Nanobody design against the ribosomal processing cysteine protease Prp from Bacillaceae

Target sequence: MITAKILSADQRILGFEISGHAESGPYGHDLVCAAVSAVSFGAANALMEVAGCEPEIVQGGEGGYLKVILTGKDKEEEKALTLLEGLLISLRTIEQDYSQYITIIN

Starting nanobody (VHH): QVQLQESGGGLVQAGGSLRLSCKASGISVSASAVTWYRQAPGKERELVALIMSGGLTRTVDSVKGRFTISRDNVQNTVYLEMNNLKPEDTAVYYCNAFELAYFRGYWGQGTQVTVSS

Co-folded model of the target and the binder:
């Protein structure tokens, strides 16, 4: 199972932490992991390229792990927040159809 | 079986250059997010540079203009070209390849870079 944790303070998303992997048959494993990778790495890239952020990015572990946290070096705070809210909606969209492979903690 | 093999480290004088290689087997670097990290003695492992599967690259401010990350999809290898090296660049350098299709990362064993003053 993949766990996606949304990191927030005062109702503002500050980042996300995604861990685990979908252990399932070839269909479930490939689809959910690929979707989560696309939206999470896509969001990280958008924070850097669109919002001009320098987020803290941590990758690690033998399993899947990605943490991205805004560090206050953000040129476009409102753009960064919008991109992270878009990520949350994307992850919830995946969870709606694949809840046995991903759970979101917000 | 996935393996990442770093090479190209060593001892170099300040102002010198090195090129690190991260050769992958069992995964494709073109379908991965590949990141170079470094860890100096007594410090946390820190990101240095990354290259996304689509070719987008980023380097941290402390090495910007001195370090360049690149990729050779035919040889399935990612490079870190390090120029104008400083003693503070002394560390073990690790590559991490994150396989996007499976949401899974792999680490190499690391290569030592030592920059003498």
């Amino acid at each position: 199972m993949i766990t996606a944790k949304i990191l927030s303070a005062d109702q503002r998303i500050l980042g996300f932490e995604i861990s685990g992997h979908a252990e399932s048959g070839p269909y479930g494993h490939d689809l959910v992991c690929a979707a989560v990778s696309a939206v999470s790495f896509g969001a990280a890239n958008a924070l850097m390229e669109v919002a001009g952020c320098e987020p803290e990015i941590v990758q690690g572990g033998e399993g899947g792990y990605l943490k991205v946290i805004l560090t206050g070096k953000d040129k476009e705070e409102e753009k960064a927040l919008t991109l992270l809210e878009g990520l949350l909606i994307s992850l919830r969209t995946i969870e709606q159809d694949y809840s046995q492979y991903i759970t979101i903690i917000n | 079986q996935v393996q990442l093999q770093e090479s190209g480290g060593g001892l170099v004088q300040a102002g010198g250059s090195l090129r690190l290689s991260c050769k992958a087997s069992g995964i494709s670097v073109s379908a991965s997010a590949v990141t170079w990290y470094r860890q100096a003695p007594g410090k946390e492992r820190e990101l240095v540079a990354l290259i996304m599967s689509g070719g987008l690259t980023r380097t941290v401010d402390s090495v910007k203009g001195r370090f360049t990350i690149s990729r050779d999809n035919v040889q399935n290898t990612v490079y870190l070209e390090m120029n104008n090296l400083k003693p503070e660049d002394t560390a073990v350098y690790y590559c991490n390849a994150f396989e996007l299709a499976y949401f899974r990362g792999y680490w190499g064993q690391g290569t030592q870079v030592t920059v003498s003053s």

The site spanned a helical stretch of the target (C33 to E49), neighboring strands (I18, S19 and E56 to Q59) and the loops around H21 and G60. In the starting model, binder A33, M52, F98 and L100 gathered around target F41, binder T35 and Y37 hydrogen-bonded to target Q59, and binder F103 lay among target I18, C33, V36 and S37.

Nothing was tested at the bench: all structures and effects on binding are model predictions. Residues are numbered sequentially along each chain, without an antibody scheme. Replacements were always in the binder, and each candidate was built from and compared with the best design so far.

1. L50->V + L100->F was predicted to diminish binding. No reliable complex emerged. L50 in CDR2 had only grazed target I57, while L100 in CDR3 had rested against target S37 and F41, its backbone hydrogen-bonded to S37. A rigid ring may have fitted poorly against that helix, but the two effects could not be separated.

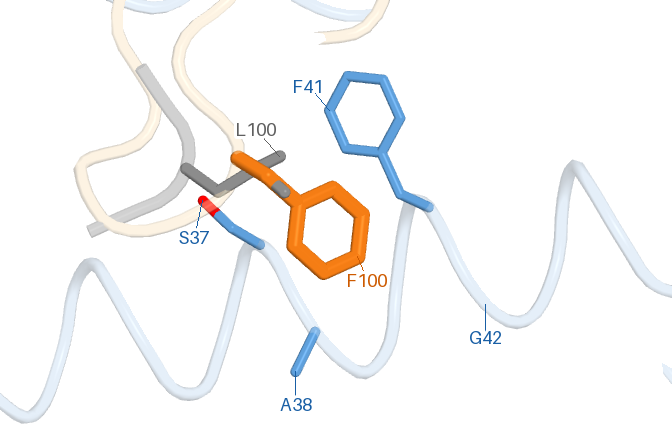
L100->F near target S37 and F41, with the old side chain gray, the new one orange and target residues blue. These views use one predicted model apiece and draw its polar contacts as dashes; only those that persist from model to model count as bonds in the text.

2. R58->Y + Y102->A gave a better predicted binder, which became the best design so far. In CDR2, Y58 kept the arginine's contact with target M48, offering an uncharged ring to a nonpolar partner. In CDR3, Y102 had leaned on target D30, whereas A102 met target Y27 and made a backbone hydrogen bond to target H21. Binder D61 also gained contact and a backbone hydrogen bond with target E54. The smaller residue may have let CDR3 settle closer, though either replacement could have supplied the gain.

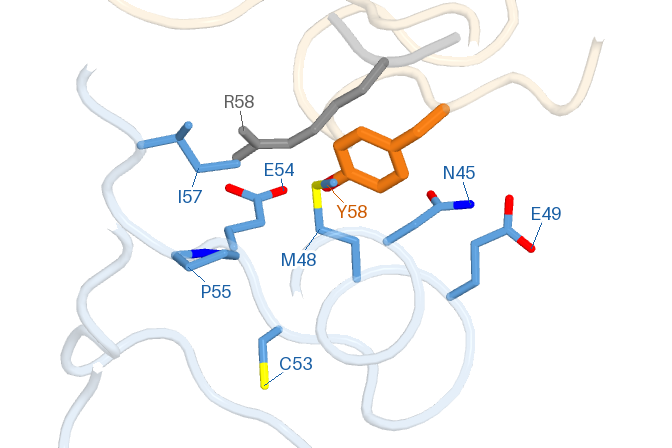
R58->Y with target N45, M48 and E49.

3. A102->Y + R104->D was strongly disfavored by the calculation. The binder could not be placed with confidence. A102 had engaged target H21 and Y27, and the long side chain of R104 had lain along both and target G63. Aspartate is much shorter and reverses the charge near an acidic part of the target, while tyrosine restored bulk at 102; either could have unsettled the loop.

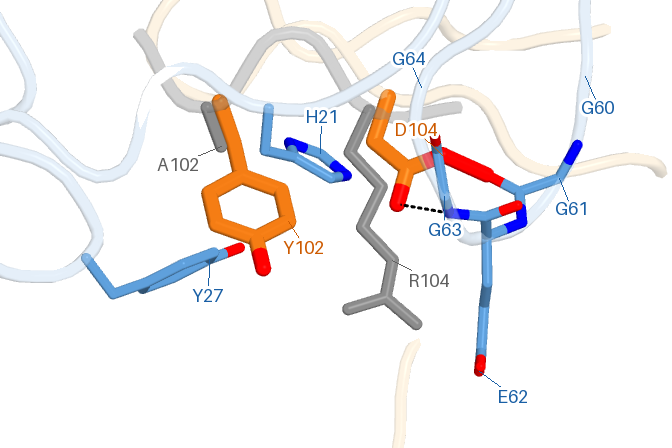
R104->D and A102->Y near target H21, Y27 and G63.

4. With Y58->K + G105->Q, predicted affinity was lower. K58 still touched target M48. G105 in CDR3 had only brushed target G61 and G63, whereas Q105 hydrogen-bonded to the backbones of target Q59 and G63. These added bonds did not explain the decline; losing the ring at 58 or glycine's backbone freedom may have outweighed them.

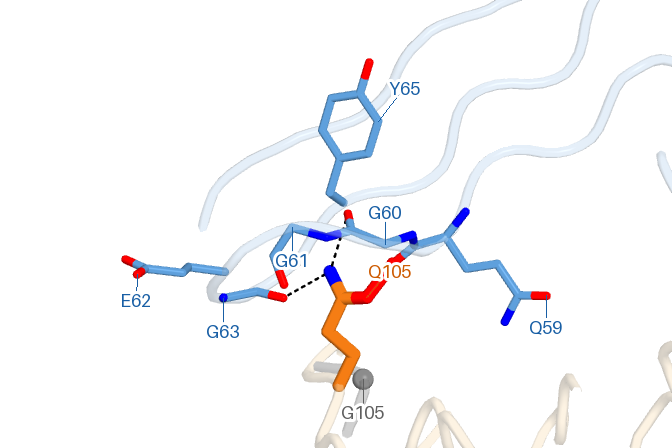
G105->Q beside target Q59, G61 and G63.

5. For F98->Y + L100->N, the predicted effect was strongly negative. The model found no dependable binding arrangement. Both original CDR3 residues had pressed against target F41, and both replacements added polar groups there. Burying a hydroxyl or amide without a partner is costly, which may account for the result.

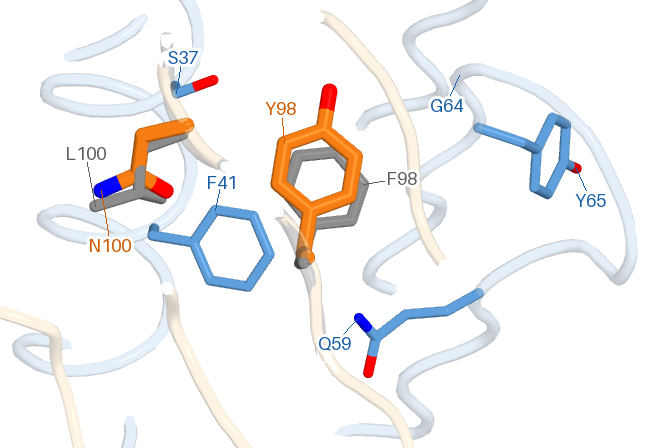
F98->Y and L100->N near target S37 and F41, with the variant laid onto the earlier design's pose.

6. Y58->F + F103->L made a much poorer predicted binder. Its position on the target was uncertain. Y58, beside target M48, lost only a hydroxyl. F103 had occupied a pocket formed by target I18, S19, C33, V36, S37 and G64, which leucine would probably fill less fully. That seemed the likelier cause, although it was not isolated.

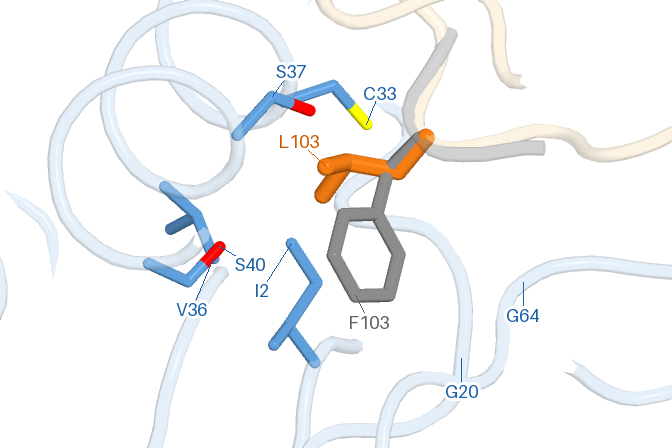
F103->L among target C33, V36 and S37, with the variant laid onto the earlier design's pose.

7. A33->L + F103->Y was predicted to diminish binding sharply. No trustworthy complex was obtained. A33 in CDR1 had sat against target F41, where leucine might crowd the other binder residues around that ring. Tyrosine at 103 would also have brought a hydroxyl into a largely nonpolar pocket.

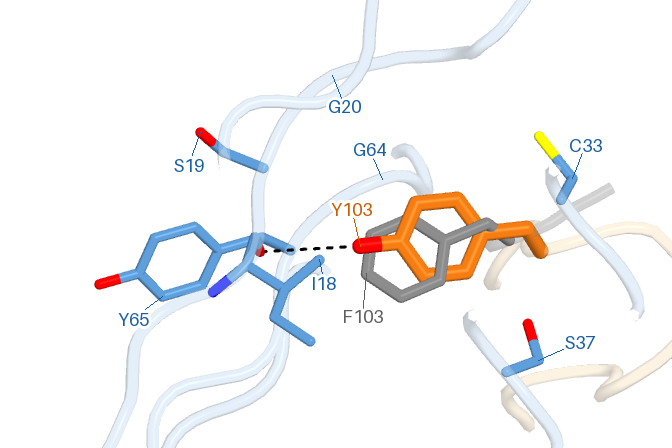
F103->Y with target I18, C33, S37 and G64.

8. A102->R was disfavored by the calculation. Arginine kept the contact with target Y27 and added a hydrogen bond to it, but the backbone bond to target H21 disappeared. As a lone replacement, it suggested that the backbone placement allowed by alanine was worth more than a long side chain's extra reach.

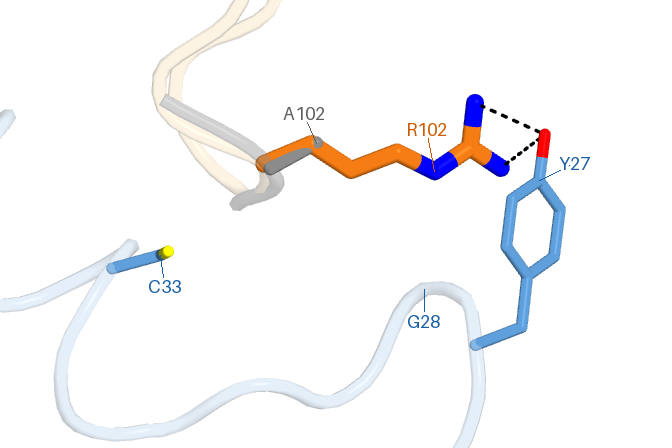
A102->R near target Y27, G28 and C33.

9. L56->M + Y106->F was predicted to boost binding and became the best design so far. L56 in CDR2 had contacted target N45 and E49, while M56 only skimmed N45. In CDR3, F106 gave up the tyrosine's hydrogen bond to target Y27 and scarcely reached it. Binder W107, however, gained a hydrogen bond to the backbone of target Q59. The thinner local contacts did not explain the improvement, which may have come from a small shift in seating.

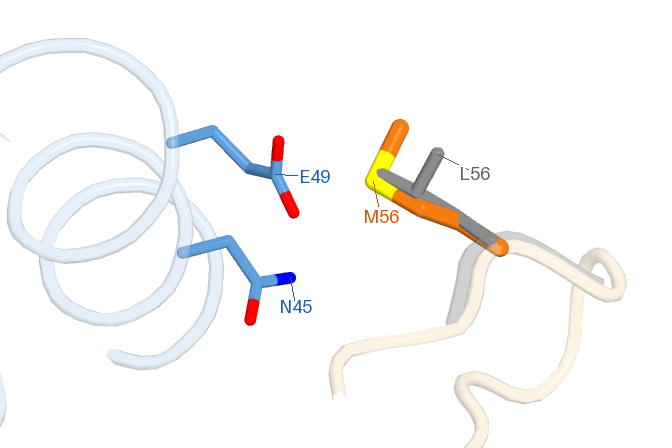
L56->M beside target N45 and E49.

10. Predicted affinity was much lower with A101->L + A102->F. At the CDR3 tip, A101 had touched target G28 and shared a backbone hydrogen bond with target D30, while A102 had engaged target H21 and Y27. The larger residues made only glancing contacts around target D30 and C33. Binder E99 and W107 also lost their hydrogen bonds to target Y27 and Q59, respectively, and binder R104 left target H21. Added bulk appeared to have displaced the loop.

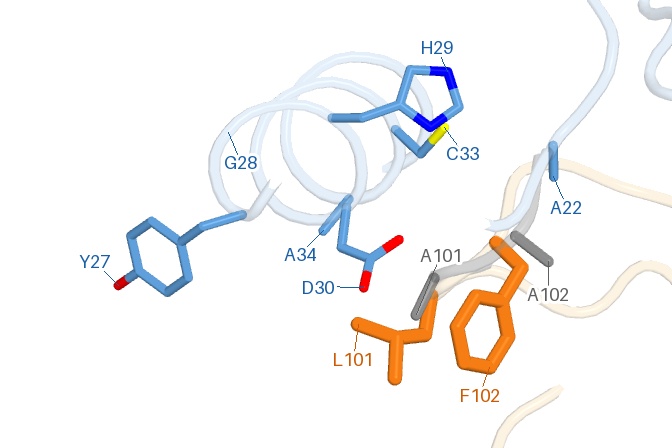
A101->L and A102->F near target Y27, G28, D30 and C33.

11. The predicted effect of F103->W was negative. Tryptophan stayed in the pocket, additionally reached target F41 and Y65, and hydrogen-bonded to the backbone of target G20. However, binder L100 no longer rested on target S37, binder A101 left target G28, and the hydrogen bonds around target Q59 rearranged. The larger ring apparently fitted at its neighbors' expense.

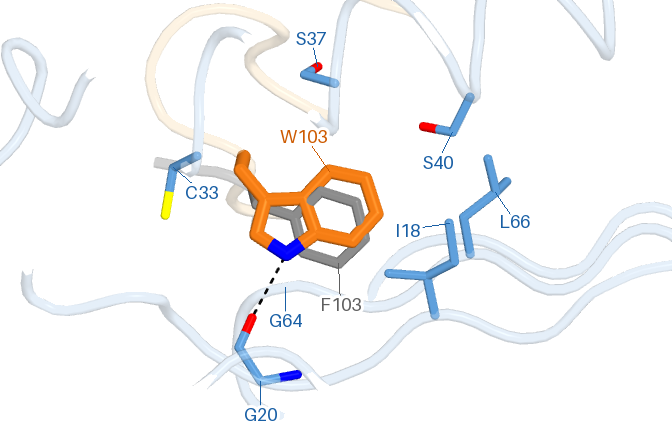
F103->W among target I18, G20, C33, S37 and L66.

12. Y58->R + A102->Y produced a far poorer predicted binder. Both positions had returned to their starting residues. R58 left target M48 to hydrogen-bond with the backbone of target E54 and P55. Y102 touched target G28 in place of H21 and Y27, and binder A101 lost its own contact with G28. This supported the pair from candidate 2 without showing which member mattered more.

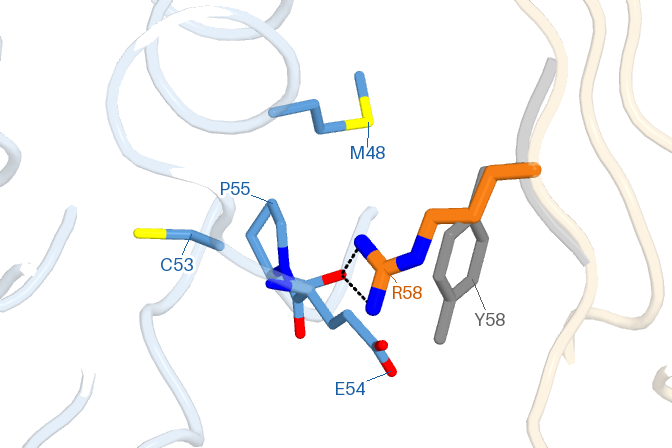
Y58->R near target M48, E54 and P55, with the old binder laid onto the new pose.

13. The calculation heavily disfavored A101->F + R104->N. F101 met target A34, giving up the alanine's contact with target G28 and backbone bond to target D30. N104 remained against target H21 and hydrogen-bonded to target Y27 and the backbone of target G64, but binder W107 lost its bond to target Q59. The new polar contacts may have been too little to offset a shifted CDR3 tip.

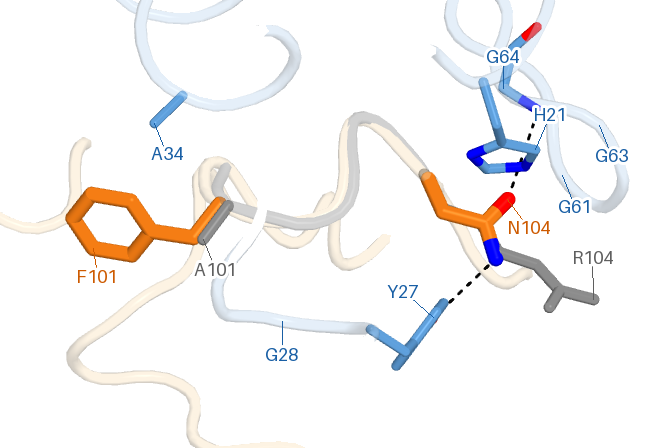
R104->N and A101->F with target H21, Y27, A34 and G64.

14. L100->I + A101->F was predicted to diminish binding greatly. The model gave no convincing placement. Isoleucine is as nonpolar as leucine but branches next to the backbone, which could have disturbed the fit against target S37 and F41. Phenylalanine again put bulk where alanine had approached target G28, so isoleucine's own effect remained unknown.

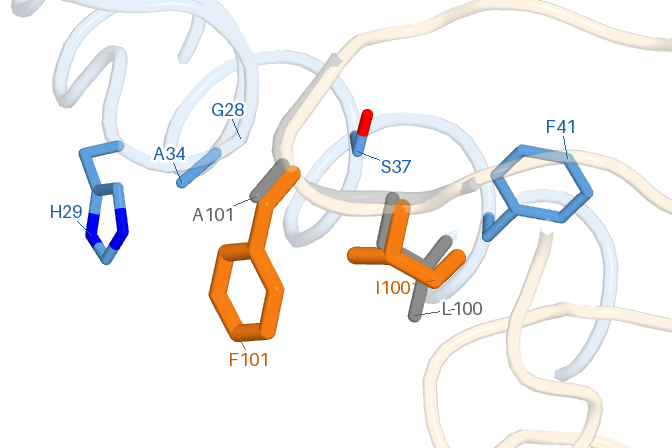
A101->F and L100->I near target G28, A34, S37 and F41.

15. N96->V was favored by the calculation and became the best design so far. At the base of CDR3, asparagine had both touched and hydrogen-bonded to target Q59; valine kept the contact without the bond. Since binder T35 and Y37 also offered Q59 polar partners, that bond may have been dispensable. Valine's compact nonpolar shape and preference for strands could have suited the position better.

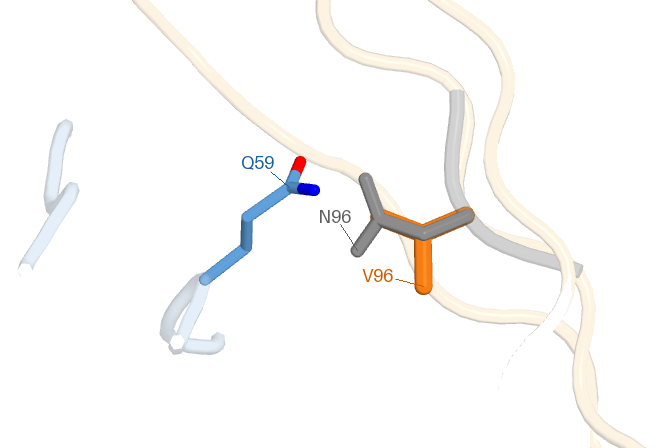
N96->V beside target Q59.

16. For E99->F + F103->Q, predicted affinity was far lower. No well-defined complex was found. E99 in CDR3 had lain against target Y27 and hydrogen-bonded to it, a bond that phenylalanine's side chain cannot make. Glutamine at 103 offered a flexible amide to the pocket lined by target I18, V36 and L66. Both replacements plausibly mismatched their surroundings.

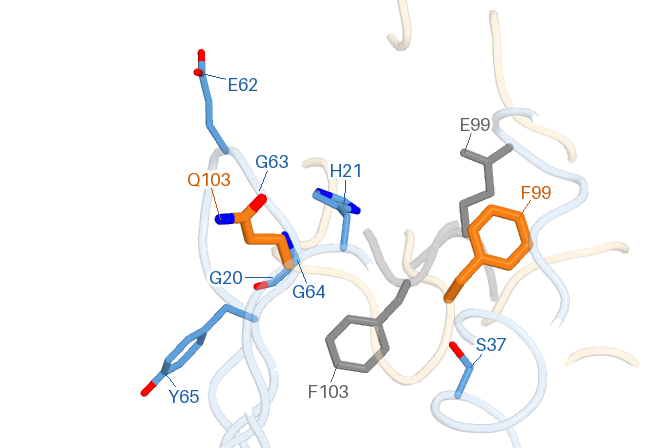
F103->Q and E99->F near target G20, H21, S37 and G64, with the variant laid onto the earlier design's pose.

17. A102->F + G105->N had a large negative predicted effect. The binding geometry was left unresolved. A ring replaced the alanine beside target H21 and Y27, and an amide was added where glycine had lightly met target G60, G61 and G63. Crowding at either loop was possible, in keeping with earlier enlargements at these positions.

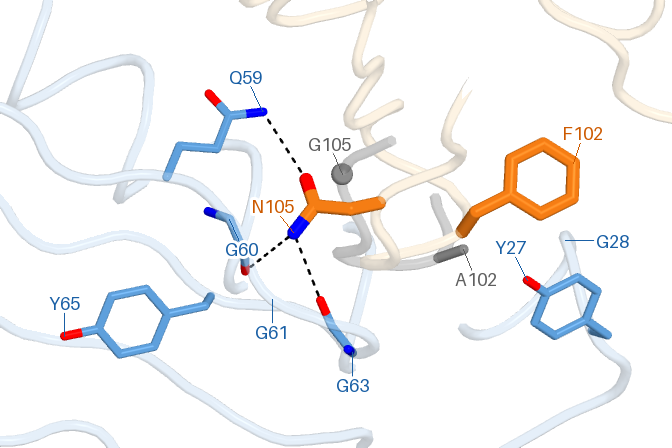
G105->N and A102->F near target Y27, G60, G61 and G63.

18. Y58->R + A101->H was a markedly poorer predicted binder. R58 stayed against target M48 and added a hydrogen bond to its backbone. H101 left target G28 and formed a backbone hydrogen bond with target A34. The new bonds did not account for the drop, which might have reflected the lost ring at 58, the enlarged CDR3 tip, or both.

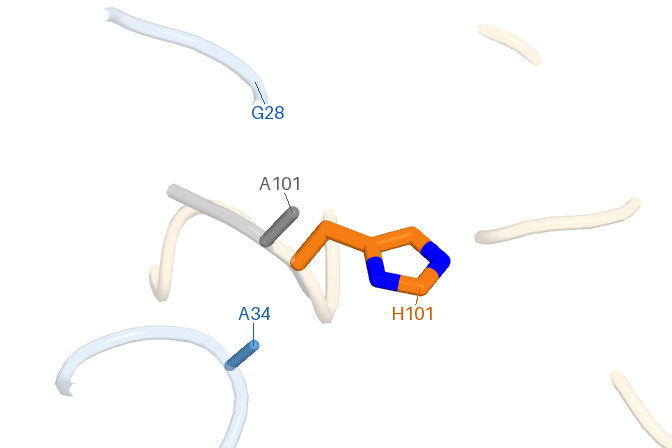
A101->H with target G28 and A34.

19. E99->D + L100->P was predicted to diminish binding severely. The model could not settle on a credible complex. Aspartate retained the charge but shortened the reach toward target Y27. Proline lacks a backbone NH and restricts loop shape, so it may have compromised both the hydrogen bond to target S37 and the contact with target F41.

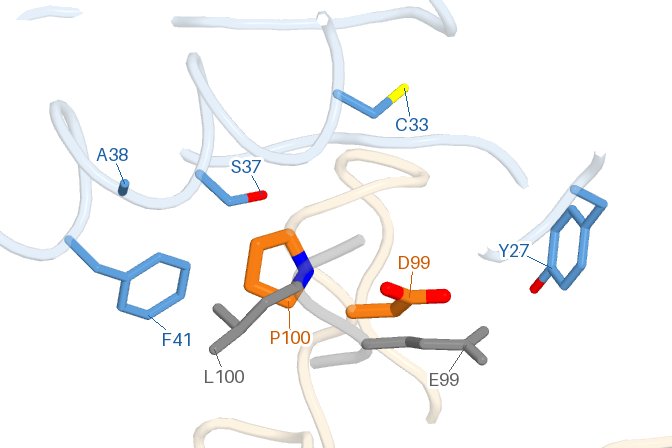
L100->P and E99->D near target Y27, S37 and F41, with the variant laid onto the earlier design's pose.

The best design overall was candidate 15, carrying L56->M + R58->Y + N96->V + Y102->A + Y106->F. It was a far better predicted binder than the start, and its interface was modelled with confidence.

Final sequence: QVQLQESGGGLVQAGGSLRLSCKASGISVSASAVTWYRQAPGKERELVALIMSGGMTYTVDSVKGRFTISRDNVQNTVYLEMNNLKPEDTAVYYCVAFELAAFRGFWGQGTQVTVSS

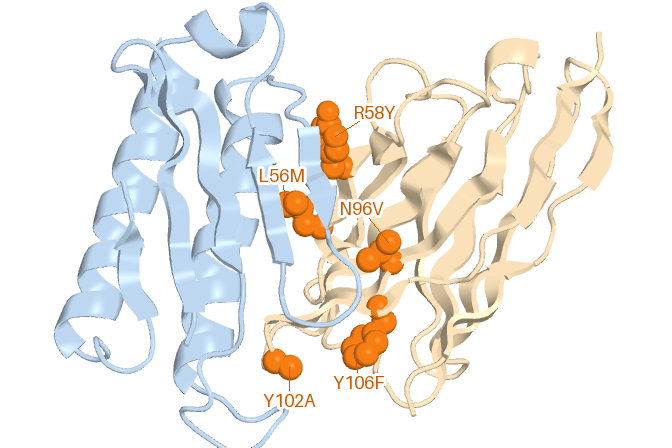
The final complex, with the target pale blue, the binder pale orange and side chains that differ from the start as orange spheres.

The predictions favored an interface carried largely by CDR3. Binder F103 occupied the pocket of target I18, C33, V36, S37 and L66, where even tryptophan was disfavored. Target F41 was surrounded by nonpolar binder A33, M52, F98 and L100. Alanines at binder 101 and 102 and glycine at 105 suited the close approach to the target's loops, while the longer E99 and R104 reached target Y27. Beyond the loop tip, the predictions favored nonpolar V96 beside target Q59, with binder T35, Y37 and W107 supplying hydrogen bonds. Binder Y58 against target M48 was favored as one of a pair, as were M56 and F106.

The calculations argued against bulk at binder 101 and 102, polar groups facing target F41 or the F103 pocket, and changes to L100, although most of this evidence came from paired replacements. An added hydrogen bond was not enough to raise predicted affinity, particularly when CDR3 lost its existing contacts in exchange.